Designing a minibinder against a LAGLIDADG homing endonuclease protein

The target is a bacterial homing endonuclease LAGLIDADG domain-containing protein.

Target sequence: MVKMCSVRKISRKGLKSTEVGYFLAGFVEGEGSFNVSLHRKDDYKLGWQVVLSFNVSQKDRTILDMLKDKLKCGIIKTRRRDDLHSFDVTKAADIVEKVIPYFSKYPVMSRSKVVNFEIFCSIAELV

Starting binder: DREAKRRLIEFILEFAREQGAPEQARNLQAILDGFDGMSDDEVERAFQAALFETISVLRMIKARQ

In silico complex, binder last:
């Protein structure tokens, strides 16, 4: 707080793509979810749809906009009652081609999140 | 939410049964039979175990093709 928080412009141009990647992985470690769900869908070949999604929620859009920019996919929704923003990726192609490769390169670290991501990836390979 | 997790495990069990995966269905049923007695930590581990059973069923389906 003592440092020049409002007097000098803070430049983000000095951050490398890899530095942003590890920053976003750390943020996703705390605030993100790699989700698996199953829905009964009679018009699917097996009668079931396996749904993969990636979600991050935050009151401030700044990091969500960064995620969307770096992943080149996803949508940002806003919950009306308290302006909570949500970045959501639900298209299977985007999960497989964008989300998974990004967080394989810039991984989450806690044991629970690593297991969750590995399950997420395994299911993505099988569907 | 533990009820959402229970519902998903129930869907996975139904899926496993319909796909002819009796070992996976047995494991999923055992999870559900003990579910009400689980702590929150146990629910989280059981949920991850149920998702591993989903991987096993999907692998079985893929091997049939």
């Amino acid at each position: 707080m003592v440092k020049m928080c409002s007097v000098r412009k803070i430049s983000r141009k000095g951050l490398k793509s890899t530095e942003v990647g590890y920053f976003l992985a750390g943020f996703v470690e705390g605030e993100g979810s790699f989700n698996v769900s199953l829905h009964r869908k009679d018009d699917y070949k097996l009668g079931w749809q396996v749904v993969l999604s990636f979600n991050v929620s935050q009151k401030d859009r700044t990091i969500l906009d960064m995620l969307k920019d770096k992943l080149k996919c996803g949508i940002i929704k806003t919950r009306r009652r308290d302006d909570l923003h949500s970045f959501d990726v639900t298209k299977a192609a985007d999960i497989v081609e964008k989300v998974i490769p990004y967080f394989s390169k810039y991984p989450v670290m806690s044991r629970s999140k690593v297991v969750n991501f590995e399950i997420f990836c395994s299911i993505a390979e099988l569907v | 939410d533990r009820e959402a997790k229970r519902r998903l495990i129930e869907f996975i069990l139904e899926f496993a049964r319909e796909q002819g995966a009796p070992e996976q269905a047995r494991n999923l049923q055992a999870i559900l039979d003990g579910f009400d007695g689980m702590s929150d930590d146990e629910v989280e581990r059981a949920f991850q175990a149920a998702l591993f059973e989903t991987i096993s069923v999907l692998r079985m389906i893929k091997a049939r093709q």

All structures and binding outcomes described here are computed predictions, not measurements.

The first design makes the swap F15W in helix 1 of the binder, where Phe15 rests against the target's Leu38 and Trp48. Predicted binding is reduced, so the starting binder remains the incumbent, the best design so far. The variant cannot be placed reliably on the target. Perhaps the larger indole does not fit where a phenyl ring did.

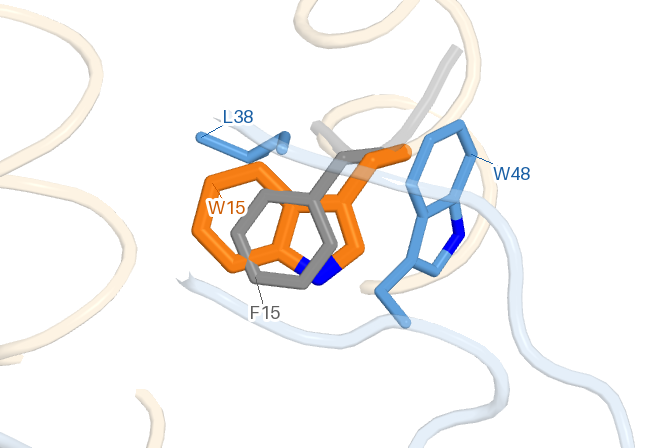
F15W laid onto the earlier pose, with the old side chain gray, the new one orange and the target's Leu38 and Trp48 blue. Here and below, any dashes link polar atoms that lie close in one sampled model; the text counts only contacts that most of the models share.

The next design pairs F15L with E18A. Binder Phe15 covers target Leu38 and Trp48, while Glu18 forms a salt bridge with target Arg40 and a hydrogen bond to Trp48. The pair reduces predicted binding and leaves no dependable pose. Losing the aromatic surface, the carboxylate or both could be responsible.

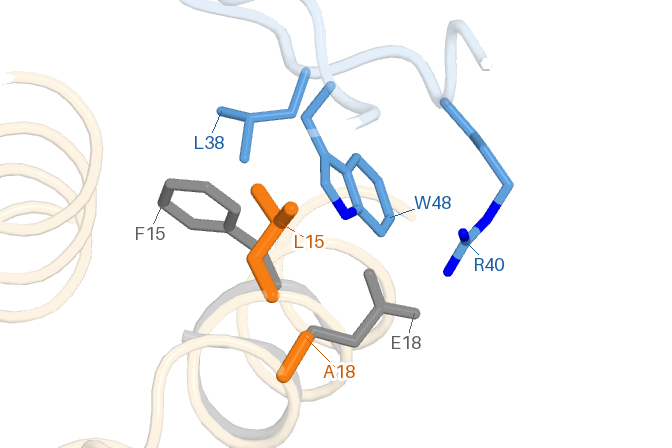
F15L and E18A laid onto the earlier pose, beside target Leu38, Arg40 and Trp48.

E18K reverses the charge facing target Arg40 and Trp48. With it comes Q65V at the binder's last residue, which only grazes target Lys45. Predicted binding is reduced, and the binder's placement is uncertain. Repulsion between lysine and arginine is a plausible cause, although the two swaps are not separated.

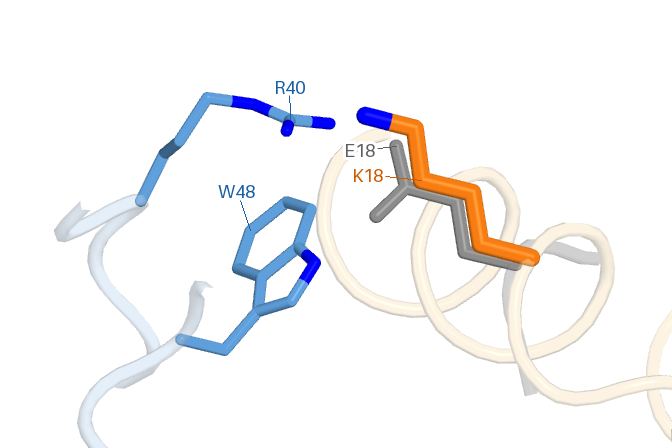
E18K laid onto the earlier pose, near target Arg40 and Trp48.

In helix 3, L58K replaces a leucine that lies against target Leu126 and Val127. The result is reduced predicted binding, with no trustworthy model of the complex. A charged amine probably pays too much to shed its water among these nonpolar side chains.

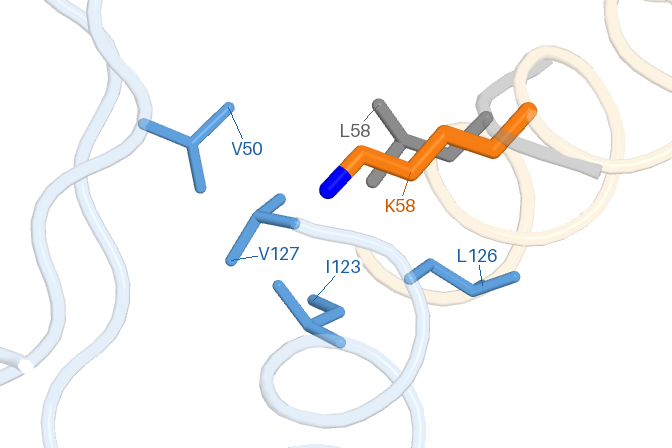
L58K laid onto the earlier pose, among target Val50, Ile123, Leu126 and Val127.

E14D and S56G come together. Binder Glu14 makes a salt bridge with target Arg40 and leans on Trp48, whereas Ser56 in helix 3 has no steady partner. Predicted binding is reduced, and no clear pose emerges. The shorter acid may sit poorly, or glycine may loosen the helix.

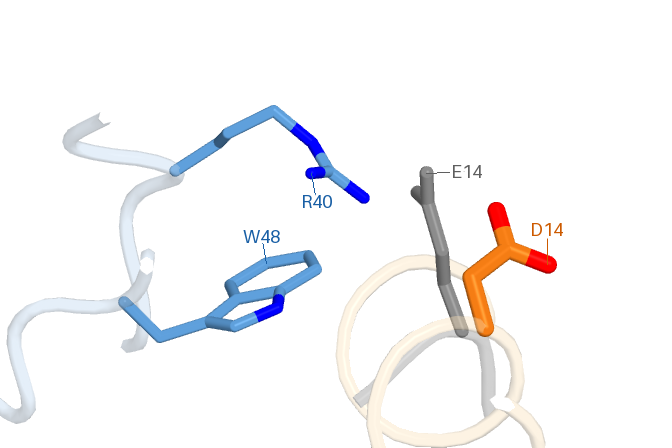
E14D laid onto the earlier pose, next to target Arg40 and Trp48.

Another design combines I12P, at a helix 1 residue touching target Leu38, with K62N, at a helix 3 residue brushing target Glu125 and Leu126. Predicted binding is essentially unchanged, and the incumbent stays. The binder sits differently, however: Pro12 meets target Ile119, and Asn62 has no lasting contact. Proline tends to disrupt helices, so this result need not mean that the original arrangement tolerates it.

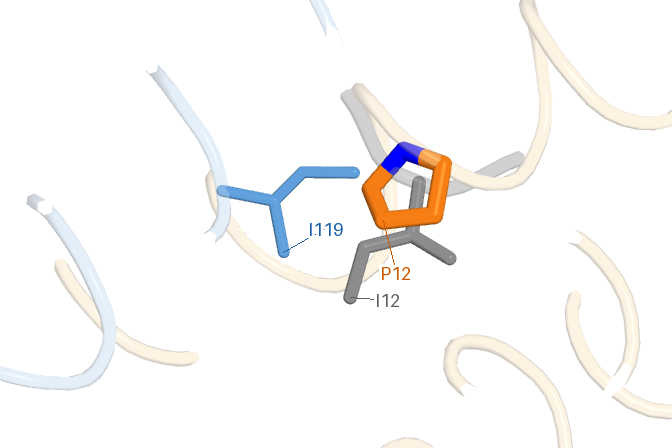
I12P beside target Ile119, with the old binder laid onto the new pose.

S39N changes a binder loop residue that makes no steady contact with the target. Predicted binding is improved, and this design becomes the incumbent. Asn39 has no steady contact either, so the interface does not explain the gain.

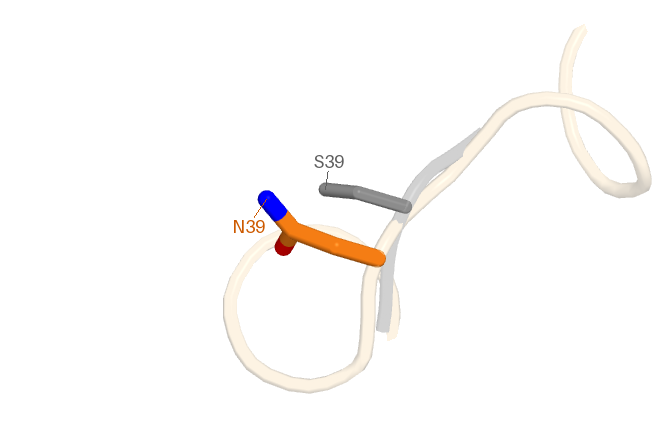
S39N, with no target residue near enough to draw.

On that background, I12L exchanges the isoleucine against target Leu38 for its isomer. Predicted binding is greatly reduced, and the swap is dropped. Leucine branches farther from the backbone and may fit differently, but without a reliable pose the size of the loss is unexplained.

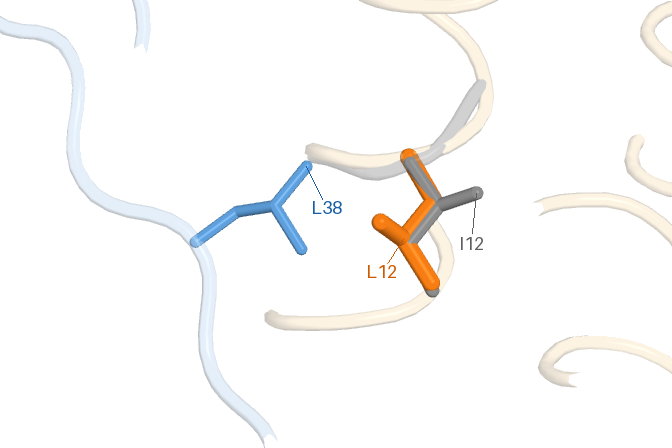
I12L laid onto the earlier pose, beside target Leu38.

F11N and E18D both alter helix 1. Binder Phe11 lies on target Trp48, and Glu18 engages Arg40 and Trp48. Predicted binding is greatly improved, and both swaps join S39N in the incumbent. Asn11 still touches Trp48 and adds a hydrogen bond to the backbone of target Leu38. Asp18 retains the salt bridge and the hydrogen bond, and binder Phe52 gains contact with target Val115. An amide may suit the available backbone of this target strand, and a shorter acid may have less freedom to lose on binding, but neither swap can be credited alone.

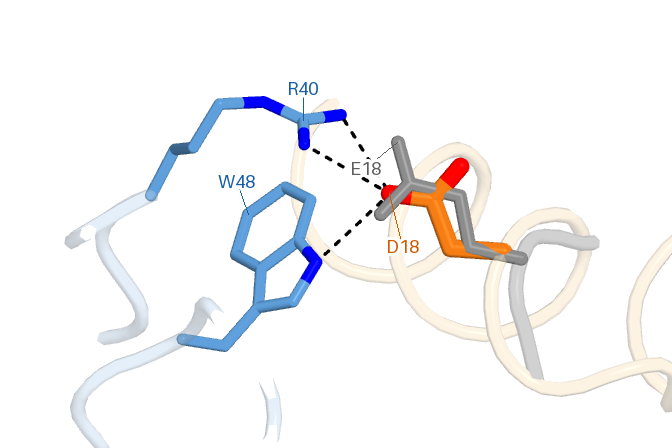
E18D with target Arg40 and Trp48.

F15M puts a flexible chain in place of the ring against target Leu38 and Trp48. This reduces predicted binding. Met15 reaches both residues, but binder Gln48 loses a hydrogen bond to target Asn116. Taken with the tryptophan and leucine designs, the result suggests that this site prefers the size and flat shape of phenylalanine.

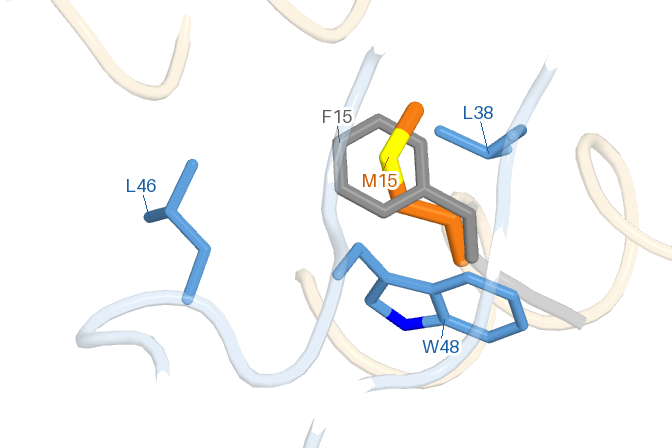
F15M among target Leu38, Leu46 and Trp48.

I12V trims the side chain on target Leu38, while E44W replaces a helix 3 glutamate that hydrogen bonds to target Asn116. Predicted binding is reduced. Val12 still meets Leu38, and Trp44 lies against target Ser112 without the old bond. Binder Leu8 also loses contact with Leu38, and binder Gln48 loses its bond to Ser112 and its contact with target Val115. The bulky indole may disturb this polar cluster, though the valine could contribute too.

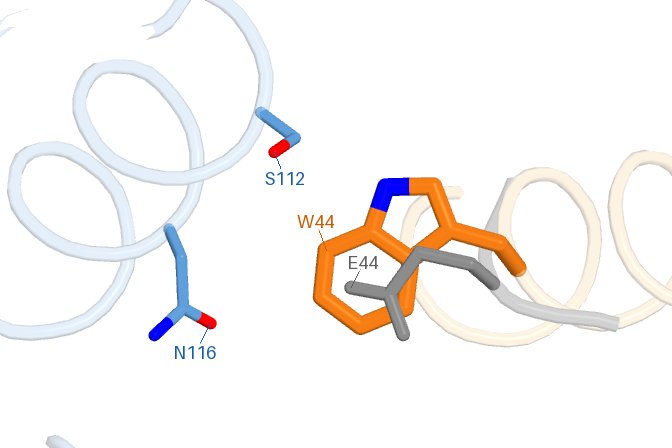
E44W near target Ser112 and Asn116.

I12L now appears alongside T54F. Binder Ile12 sits against target Leu38, and Thr54 in helix 3 scarcely reaches target Ile123. Predicted binding is improved, and both swaps enter the incumbent. Phe54 spans target Leu38, Val50 and Ile123. Leu12 only skims Leu38, while binder Asn11 gains packing against it. The ring plausibly fills a nonpolar space between the target's strands and helix, although T54F is not tested alone. I12L was very costly in an earlier design, so its effect appears to depend on the surrounding sequence.

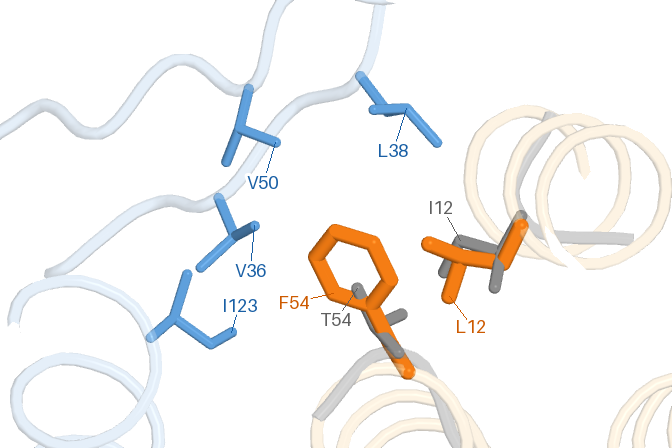
T54F and I12L with target Val36, Leu38, Val50 and Ile123.

L12V shortens the binder residue that now only skims target Leu38. Predicted binding is about the same, and Leu12 stays. Valine makes an equally faint contact, suggesting that this position contributes little in the present background.

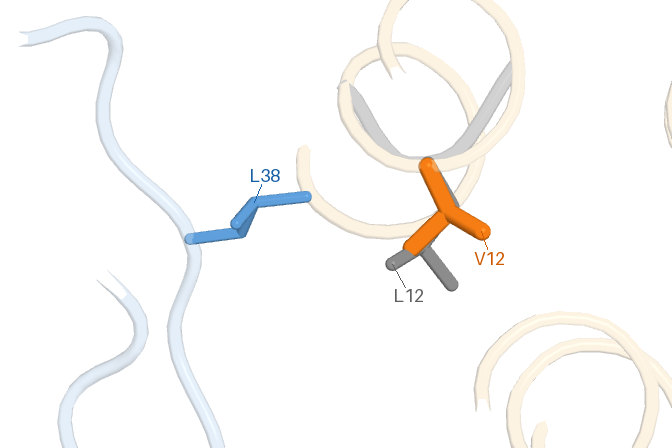
L12V beside target Leu38.

N11E replaces the asparagine that bonds to the backbone of target Leu38 and nestles against Leu38 and Trp48. The swap leaves predicted binding essentially unchanged and is not kept. Glu11 touches Leu38 but lacks the hydrogen bond and the Trp48 contact, and binder Leu8 also loses its contact with Leu38. The backbone bond therefore seems dispensable here.

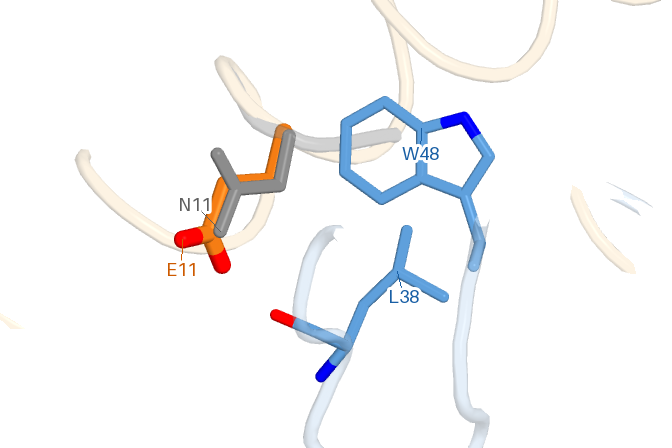
N11E with target Leu38 and Trp48.

Q48M and L58W both lie in helix 3. Binder Gln48 hydrogen bonds to target Ser112, including its backbone, and to Asn116, while resting on Val115 and Ile119. Binder Leu58 contacts target Ile123, Leu126 and Val127. Predicted binding is sharply reduced. Met48 touches Val115, Asn116 and Ile119 without hydrogen bonding, and binder Glu44 also loses its bonds to Ser112 and Asn116. Trp58 reaches target Leu46, Val50, Leu126 and Val127, and binder Lys62 gains a bond to the Leu126 backbone. Loss of the polar network may outweigh these additions, or the tryptophan may itself be too large.

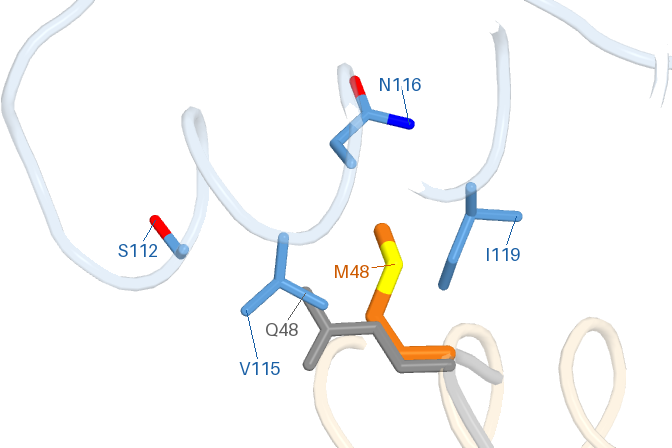
Q48M among target Ser112, Val115, Asn116 and Ile119.

N11Q lengthens the amide facing target Leu38 and Trp48, and L51Q replaces a helix 3 leucine lying on target Val36 and Ile119. With predicted binding roughly unchanged, the incumbent holds. Gln11 preserves the asparagine's contacts, while Gln51 keeps only Ile119. Binder Leu12 and Gln19 gain packing against target Leu38 and Leu46, respectively, which may offset that loss.

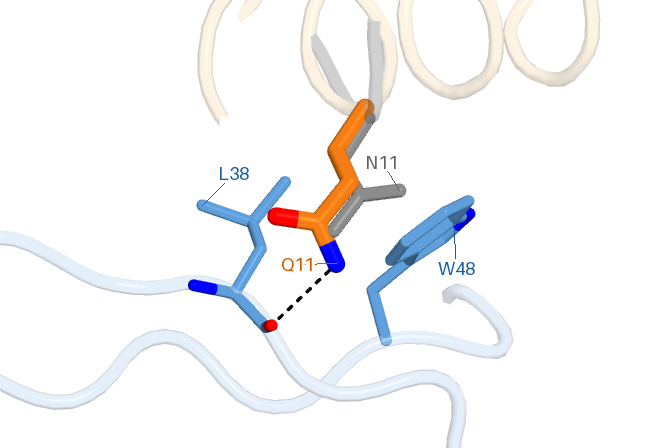
N11Q beside target Leu38 and Trp48.

L8Q and E14S alter helix 1, where Leu8 touches target Ser37 and Leu38, and Glu14 pairs with target Arg40 and leans on Trp48. Predicted binding is about unchanged, and neither swap is kept. Gln8 retains the leucine's contacts and adds a bond to the Leu38 backbone, and binder Leu12 gains packing against Leu38. Ser14 keeps Trp48 but gives up the salt bridge. Binder Gln19 loses its bond to target Leu46, and binder Glu44 and Gln48 lose theirs to target Asn116. The gains and losses may cancel.

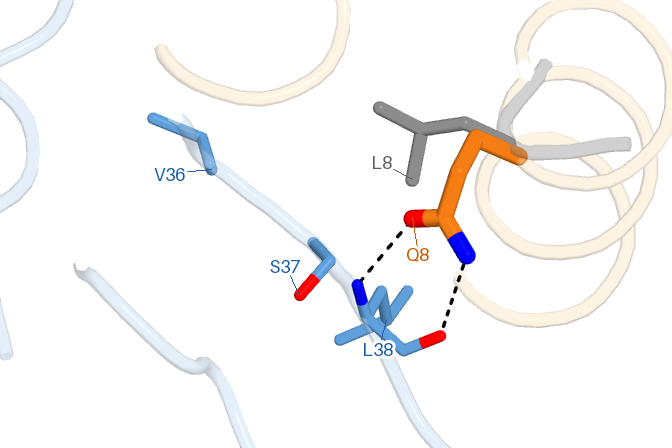
L8Q near target Val36, Ser37 and Leu38.

N11E is next combined with Q19H. Binder Asn11 engages target Leu38 and Trp48, and Gln19 in helix 1 bonds to the backbone of target Leu46. Predicted binding shows no real change, so the incumbent remains. Glu11 contacts only Trp48, while His19 keeps the backbone bond and also presses against Leu46. Binder Leu12 gains contact with Leu38, and binder Leu51 loses target Val36. This part of the interface seems to accept several polar arrangements.

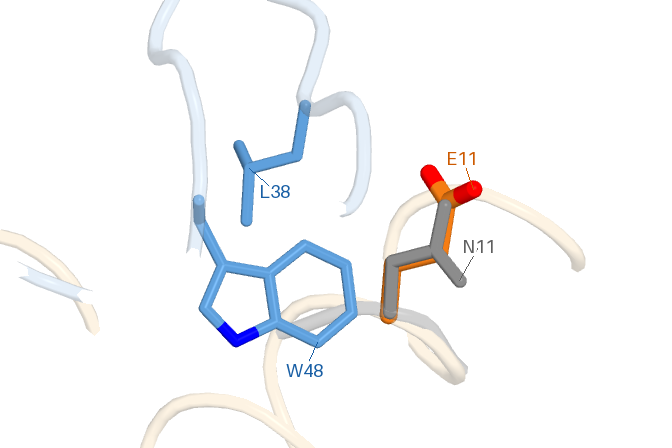
N11E next to target Leu38 and Trp48.

The best design overall carries F11N, I12L, E18D, S39N and T54F. Its predicted binding is greatly improved over the start, and its interface is modelled with confidence.

Final binder: DREAKRRLIENLLEFARDQGAPEQARNLQAILDGFDGMNDDEVERAFQAALFEFISVLRMIKARQ

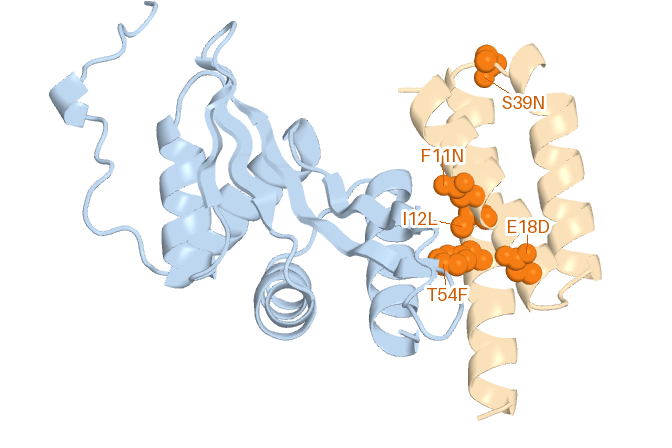
The whole final complex, with the target pale blue, the binder pale orange and the side chains that differ from the start as orange spheres.

The predictions favor a binder that covers the target's nonpolar surface with two helices and places polar partners around it. On helix 1, they favor phenylalanine at position 15, against target Leu38, Leu46 and Trp48, and an acid at 18, facing Arg40 and Trp48. The best design pairs Asp18 with Asn11, although glutamate or glutamine at 11 gives similar predictions. Binder positions 8, 14 and 19 accept some polar alternatives in combination, and the preference at 12 depends on context.

On helix 3, the favored arrangement has Phe54 over target Leu38, Val50 and Ile123, and Leu58 against Ile123, Leu126 and Val127. Binder Leu51, Phe52 and Ile55 extend this nonpolar face around target Ile119, while binder Glu44 and Gln48 supply hydrogen bonds to target Ser112 and Asn116. Asn39 in the binder's loop is also favored, for no evident reason. The predictions argue against replacing the ring at 15 or putting lysine at 58. Less certainly, because those swaps came in pairs, they also argue against removing the acid at 18 or trading the hydrogen bonding side chains at 44 and 48 for nonpolar ones.